Mutating a minibinder against a BlaI/MecI/CopY family regulator

The target is a bacterial BlaI/MecI/CopY family transcriptional regulator.

Target sequence: MKPRSHLDLSRRERQIMEAVYKLGSATVSDVMAELPDPPSYSAVRAMLGKLEAKGCLEHRQEGPRYLYLAIVPRQEARESALQRLVRTFFDGSTEKAVTALLGMSAGEMTDEELDRLSAVIEEAKKGDK

Starting binder: MTEKERIQEVFRKAMAATTVEEGLKYFAQMLVIADESKNERNKAEADFYLGEIVDHVERLAAQ

The two are predicted to dock like this:
């Protein structure tokens, strides 16, 4: 099974999303200027429309042209990335992930940071089942 | 350096990483930026990059 990209984007689609996030808002021509070895104007326009159909972009009309913007997601993307990381690198174990991160940080955490972590653990034990 | 420039720099370094450990370091940096940012567009950008960084680190681990 091939590794899945975030939102199942092709390589070119990812490059376009990177360009739109970098620029904040972008026309077709703006995206073309950002891409390495850009495809034709019509190809870029088609890819932007496809990304919009996938829910990754929205557009506004400014005069005779569209400006594309990335859709601001709720926190789902961040949570998904964290879940993938824990699943892939720590066997799905939150304990292993926390243990590894603490090991990487050994000697660099302040007492205040450790107290905050302890409080988070205590709150979790109280029981959101 | 602006928050947006920092997001871009961390992303560039993460995607240039050649080891899982290096990639995870930059993932952690991006995660903190995304969590602490008060700029909604910057948060969205950082969140997108978190997914891209995990994809990259997964590819490194599969080598």
């Amino acid at each position: 099974m091939k590794p899945r990209s975030h939102l199942d984007l092709s390589r070119r689609e990812r490059q376009i999303m990177e360009a739109v996030y970098k620029l904040g808002s972008a026309t077709v021509s703006d995206v073309m200027a950002e891409l390495p070895d850009p495809p034709s104007y019509s190809a870029v326009r088609a890819m932007l429309g496809k990304l919009e159909a996938k829910g990754c972009l929205e557009h506004r009309q400014e005069g005779p042209r569209y400006l594309y913007l990335a859709i601001v997601p709720r926190q789902e993307a961040r949570e998904s990335a964290l879940q993938r990381l824990v699943r892939t690198f720590f066997d799905g174990s939150t304990e292993k992930a926390v243990t590894a991160l603490l090991g990487m940080s050994a000697g660099e955490m302040t007492d205040e940071e450790l107290d905050r972590l302890s409080a988070v653990i205590e709150e979790a034990k109280k029981g959101d089942k | 350096m602006t928050e947006k420039e920092r997001i871009q720099e961390v992303f560039r370094k993460a995607m240039a990483a050649t080891t899982v450990e290096e990639g995870l370091k930059y993932f952690a940096q991006m995660l903190v930026i995304a969590d602490e940012s008060k700029n909604e567009r910057n948060k969205a950008e950082a969140d997108f990059y978190l997914g891209e960084i995990v994809d990259h680190v997964e590819r490194l681990a599969a080598q």

Every structure and binding outcome here is a model's prediction, with no assay behind it.

Problem: In the binder's second helix, D35 forms a salt bridge with target R78. Does D35->E leave predicted binding better or worse?

Solution: Neither; it looks about equal. Glutamate keeps the bridge and also packs against R78, so either acid seems to serve. The starting design remains our reference, the best design so far.

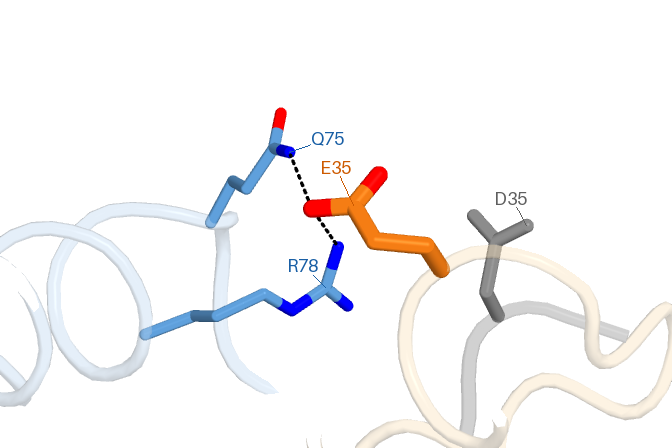
D35->E near target Q75 and R78, with the old side chain in gray, the new one in orange and target residues in blue. The close-ups each come from a single predicted structure, whose polar contacts are dashed; the text follows the consensus of the predictions, so the two can differ.

Problem: Binder L50, in helix 3, rests against target R78. Would the binder be expected to bind better or worse after L50->F?

Solution: Neither, it should be similar. The model cannot place this variant reliably, so the ring's contacts are unknown. The reference stays.

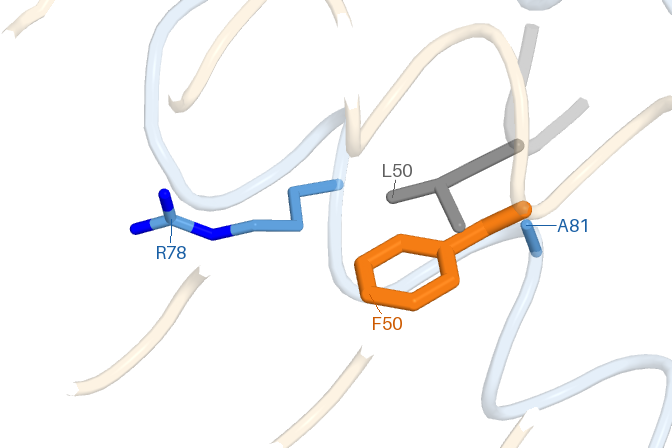
L50->F beside target R78 and A81.

Problem: In binder helix 2, L24 touches target L85, and L31 touches target R78 and L82. In helix 3, K43 sits near the target's similarly charged R78, and E45 meets its Y21. Do L24->M, L31->I, K43->E and E45->R sacrifice predicted binding strength?

Solution: Yes, so we drop them. With four mutations and no trustworthy pose, the cause is unclear.

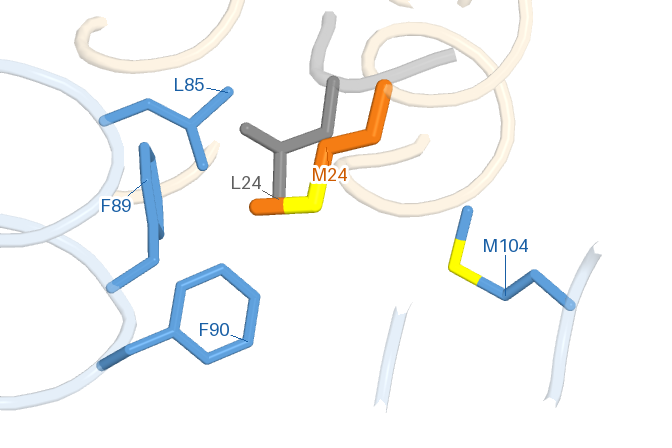
L24->M among target L85, F89, F90 and M104.

Problem: Along binder helix 3, E40 grazes target V72, F48 lies against target M17, E18 and Y21, Y49 brushes the last two, and L50 meets target R78. Tell me whether E40->H, F48->L, Y49->F and L50->F make predicted binding better or worse.

Solution: Worse, and the pose is uncertain. Losing the well-packed F48 ring is a plausible cause, though this round cannot isolate it.

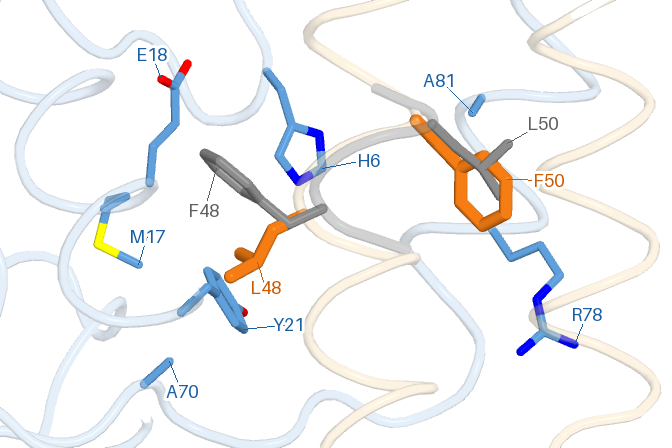
F48->L and L50->F overlaid on the reference pose, near target M17, E18, Y21 and R78.

Problem: Binder F11, in helix 1, leans on target E18. Would modelled binding be better or worse after F11->Y?

Solution: Better. Tyrosine keeps the packing and adds a hydrogen bond to E18, while binder R41 gains one to the backbone of target A70. The hydroxyl probably suits a carboxylate neighbor better than a bare ring does. This becomes the reference.

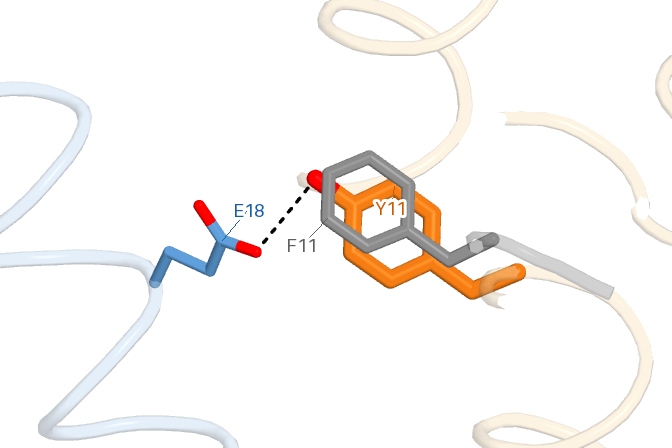
F11->Y next to target E18.

Problem: Binder A34 in helix 2 and K43 in helix 3 lie near target R78. Further along, F48 covers target H6, R14, M17, E18 and Y21, and E58 engages target R84, T88 and F89. Do A34->I, K43->A, F48->V and E58->D sacrifice computed strength?

Solution: Yes, a great deal, and no reliable pose emerges. Shortening two well-connected side chains, F48 and E58, may be responsible.

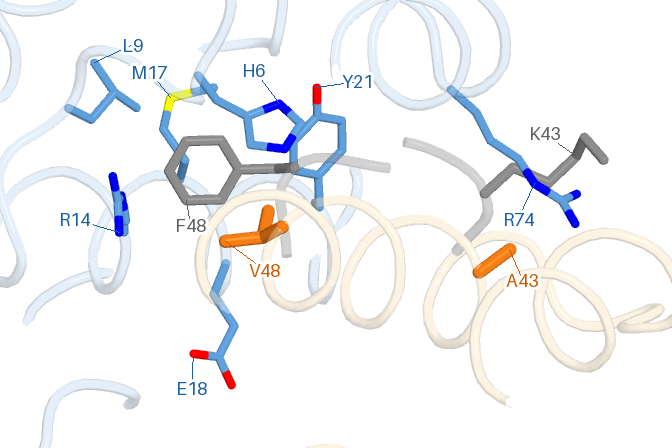
F48->V and K43->A with target residues including M17, E18, Y21 and R74.

Problem: Binder K4, in helix 1, hydrogen bonds to the backbone of target Y21. Does K4->I leave predicted binding better or worse than the reference?

Solution: Far worse. The pose is uncertain, but isoleucine's side chain cannot donate a hydrogen bond, which is the likely trouble.

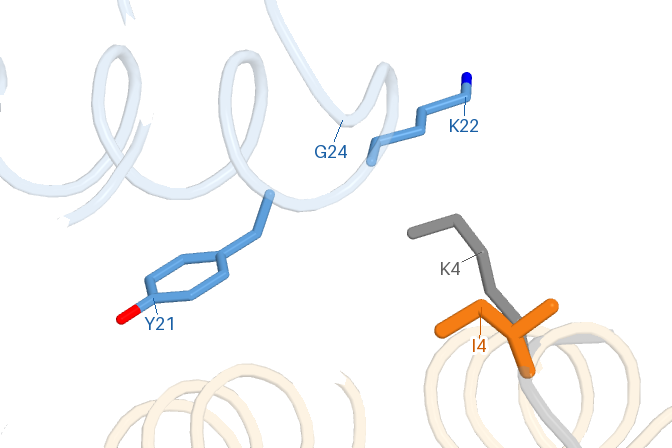
K4->I overlaid on the reference pose, beside target Y21, K22 and G24.

Problem: Binder F48 sits against target H6 and the helix carrying R14, M17, E18 and Y21. Would we expect better or worse binding after F48->M alone?

Solution: Much worse, with no dependable pose. Methionine is hydrophobic too, but a flexible chain presumably cannot replace a broad, flat ring here.

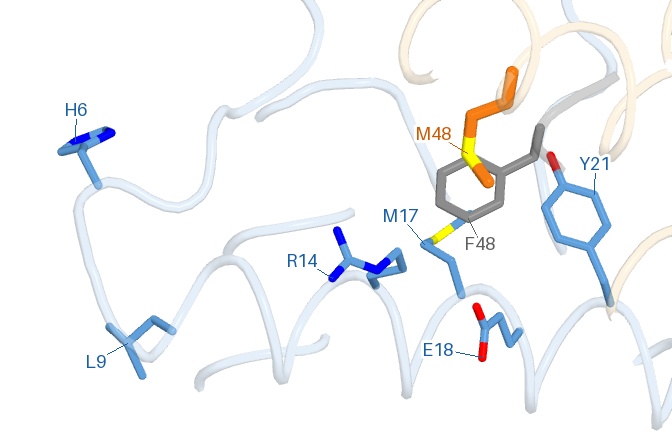
F48->M among target H6, R14, M17, E18 and Y21.

Problem: Binder A34 and D35 now only skim target R78, K43 is near that same positive charge, and V57 in helix 3 contacts target F89. Do A34->E, D35->E, K43->R and V57->L sacrifice predicted strength?

Solution: No, it improves greatly, and all four enter the reference. L57 still meets F89, E35 reaches target V120, and E34 and R43 have no consistent partner. Elsewhere, binder E21 gains target M104, and binder L24 gains target F90 and L101. Broader packing along helix 2 may explain the gain, but no single mutation can claim it.

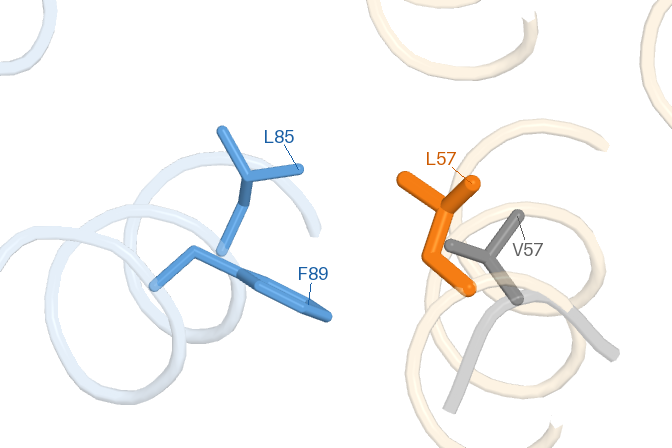
V57->L beside target L85 and F89.

Problem: Binder Y11 hydrogen bonds to target E18, E21 in helix 2 touches target M104, and L50 grazes target A81. D55, in helix 3, hydrogen bonds to target H6 and forms salt bridges with its R14 and R84. Tell me whether Y11->F, E21->Y, L50->F and D55->L leave modelled binding better or worse.

Solution: Worse. Y21 and F50 in the binder keep their predecessors' contacts, L55 merely packs against target R14, and helix 2 loses several contacts. F11 gives up the hydrogen bond to E18, a likely contributor given round 5.

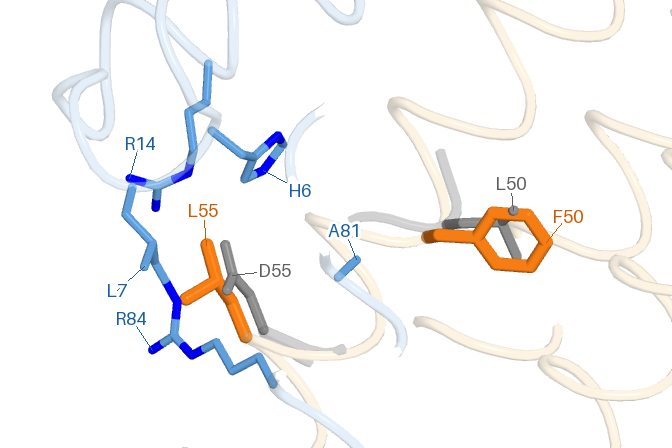
D55->L and L50->F near target H6, R14, A81 and R84.

Problem: In the current reference, binder K4 still bonds to the backbone of target Y21. Would predicted binding be better or worse after K4->I in this setting?

Solution: Far worse again. I4 finds no stable partner, binder Q8 loses its bond to the backbone of target K22, and binder A44 and F48 each lose a contact. Lysine seems to anchor this whole region.

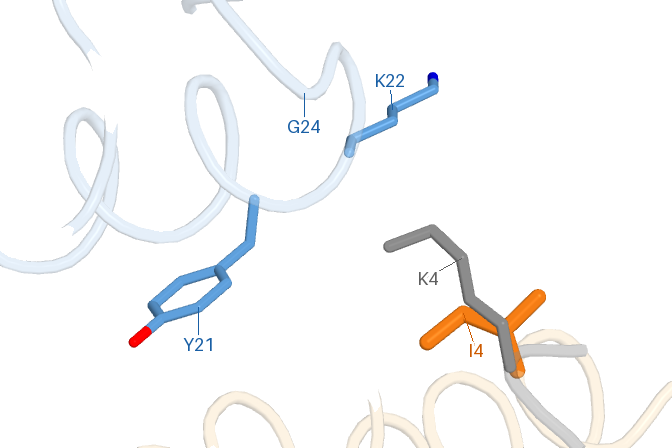
K4->I near target Y21, K22 and G24.

Problem: Binder R41, in helix 3, hydrogen bonds to the backbone of target A70, a strand residue. Does R41->Y sacrifice predicted strength?

Solution: Yes, heavily. Tyrosine bonds to the backbones of target V20 and G24 and packs against target Y21, G24 and A70, so local contacts don't explain it. However, binder L24 loses target L101 and binder K25 loses target E108. Perhaps fitting the ring shifts the binder.

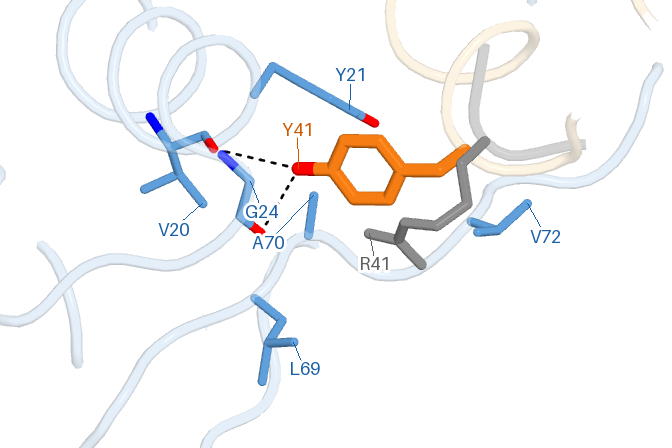
R41->Y among target V20, Y21, G24 and A70.

Problem: Binder F48 now packs against target R14, M17, E18 and Y21. Does F48->Y leave computed binding better or worse?

Solution: Far worse. Of those four partners, tyrosine keeps only Y21, and binder A44 and E52 also lose packing. The site apparently has no room for a hydroxyl. Together with round 8, this suggests a close fit for phenylalanine.

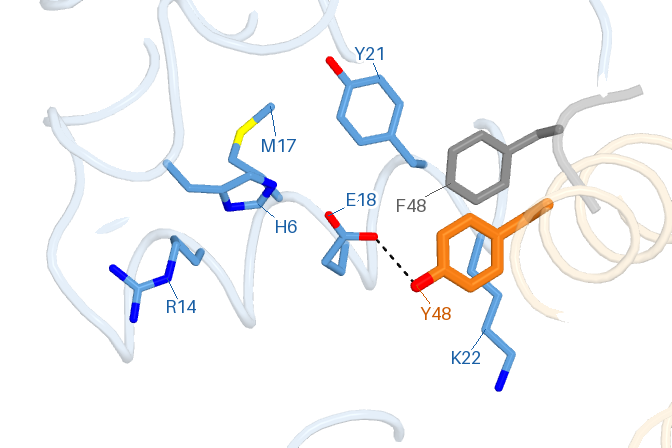
F48->Y near target R14, M17, E18 and Y21.

Problem: Binder K4 donates its hydrogen bond to the backbone of target Y21. Would you predict better or worse binding after K4->D?

Solution: Much worse in the model. Aspartate scarcely reaches Y21, and binder A44 loses contact with it too. Like isoleucine, it lacks lysine's length and donor group, so polarity alone seems insufficient.

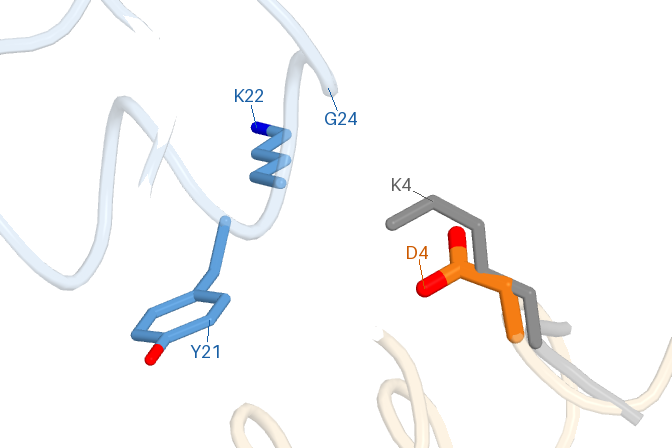
K4->D beside target Y21, K22 and G24.

Problem: Binder D55 has polar links to target H6, R14 and R84. Does D55->G sacrifice predicted strength?

Solution: No, it is roughly preserved, although glycine only brushes R84. The contacts don't account for this; perhaps those links barely repay the cost of shedding water. The reference keeps D55.

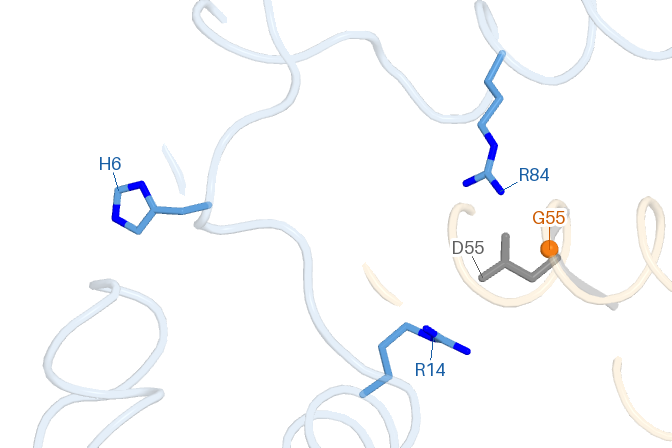
D55->G near target H6, R14 and R84.

Problem: In binder helix 2, V20 touches target F89 and E36 forms a salt bridge with target R116. In helix 3, Y49 skims target E18, Y21 and K22, while E58 hydrogen bonds to target T88 and packs against F89. Tell me whether V20->I, E36->L, Y49->K and E58->L make predicted binding better or worse.

Solution: Far worse. I20, L36 and L58 still pack and K49 grazes target K22, but the salt bridge and hydrogen bond are gone. Despite some new contacts, binder K4, Q8 and Y11 all lose their hydrogen bonds, suggesting that helix 1 is unsettled.

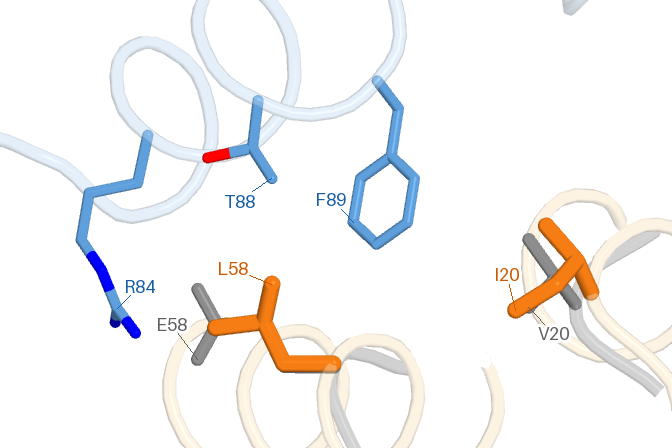
E58->L and V20->I near target R84, T88 and F89.

Problem: Binder K25, in helix 2, pairs with target E108. Y49 lightly touches the target around Y21, D55 links to target H6, R14 and R84, and L57 meets target F89. Would modelled binding be better or worse after K25->E, Y49->H, D55->S and L57->H?

Solution: Much worse, with no reliable pose. An acid facing E108 and a polar ring against F89 are both suspects. D55->S seems less likely, since glycine is tolerated there.

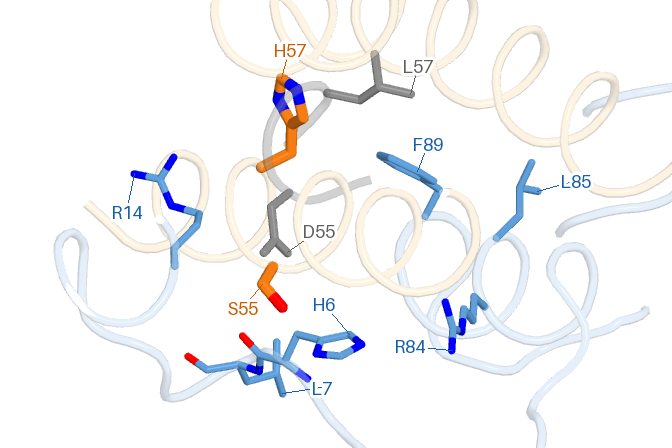
D55->S and L57->H near target R14, R84, L85 and F89.

Problem: Binder Y11 both packs against target E18 and hydrogen bonds to it. Does Y11->H sacrifice predicted strength?

Solution: Yes. Histidine hardly contacts E18, and binder Q8, L24 and A44 each lose an interaction. It can donate a hydrogen bond but is probably too short to make this one.

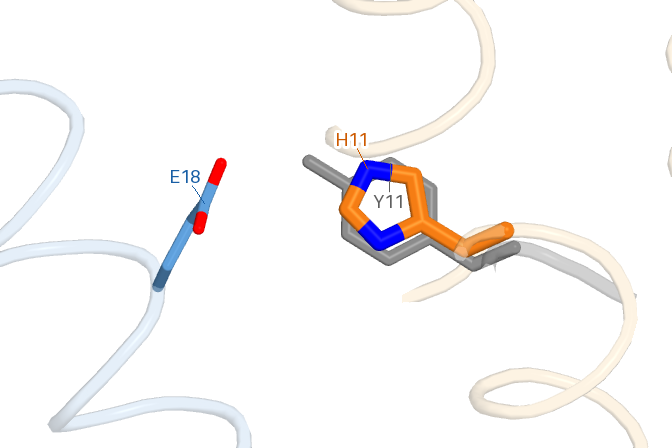
Y11->H next to target E18.

Problem: Binder F27, in helix 2, spans target A81, L82 and L85. Does F27->L leave predicted binding better or worse?

Solution: Worse. Leucine reaches only L85, and binder D47 loses its salt bridge to target R78. The smaller side chain likely underfills this hydrophobic patch.

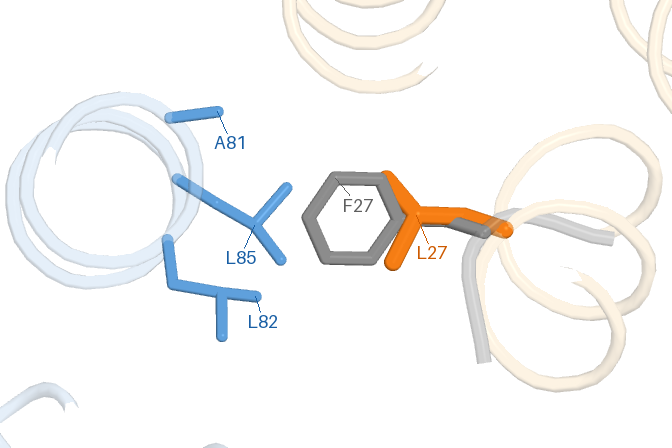
F27->L against target A81, L82 and L85.

The best design overall is the reference from round 9, carrying F11->Y, A34->E, D35->E, K43->R and V57->L. It is predicted to bind far better than the start, with a confidently modelled interface.

Final binder: MTEKERIQEVYRKAMAATTVEEGLKYFAQMLVIEEESKNERNRAEADFYLGEIVDHLERLAAQ

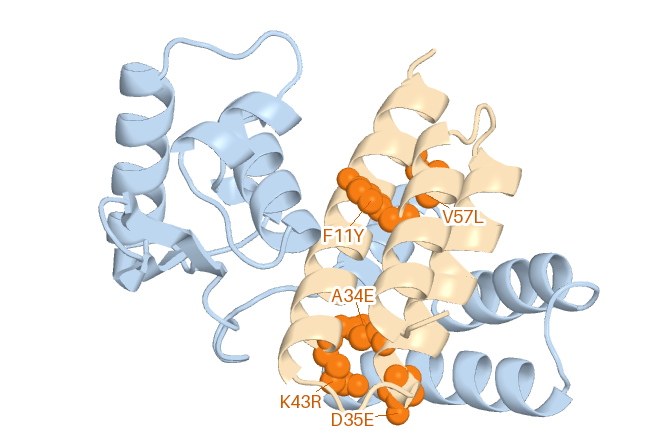
The final complex, with the target in pale blue, the binder in pale orange and side chains that differ from the start as orange spheres.

So what does this target want? Around its R14 to Y21 helix and the neighboring strand, the predictions favor specific binder side chains: lysine at 4 and arginine at 41 to bond to target backbone, tyrosine at 11 to reach target E18, and phenylalanine at 48 for close packing.

Across the target's hydrophobic surface, they favor the large ring of binder F27 against A81, L82 and L85. The best model also puts binder L24 against target L85, F90, L101 and M104, and binder V20 and L57 against target F89. Binder K25, E36 and E58 add polar links to target E108, R116 and T88. These six positions are only ever mutated in groups, so their individual worth is less certain.

The predictions argue against removing the donors at binder positions 4 and 11, shrinking F27, putting tyrosine at 41, or swapping F48 even for a close relative. Position 55 looks more forgiving, despite its salt bridges.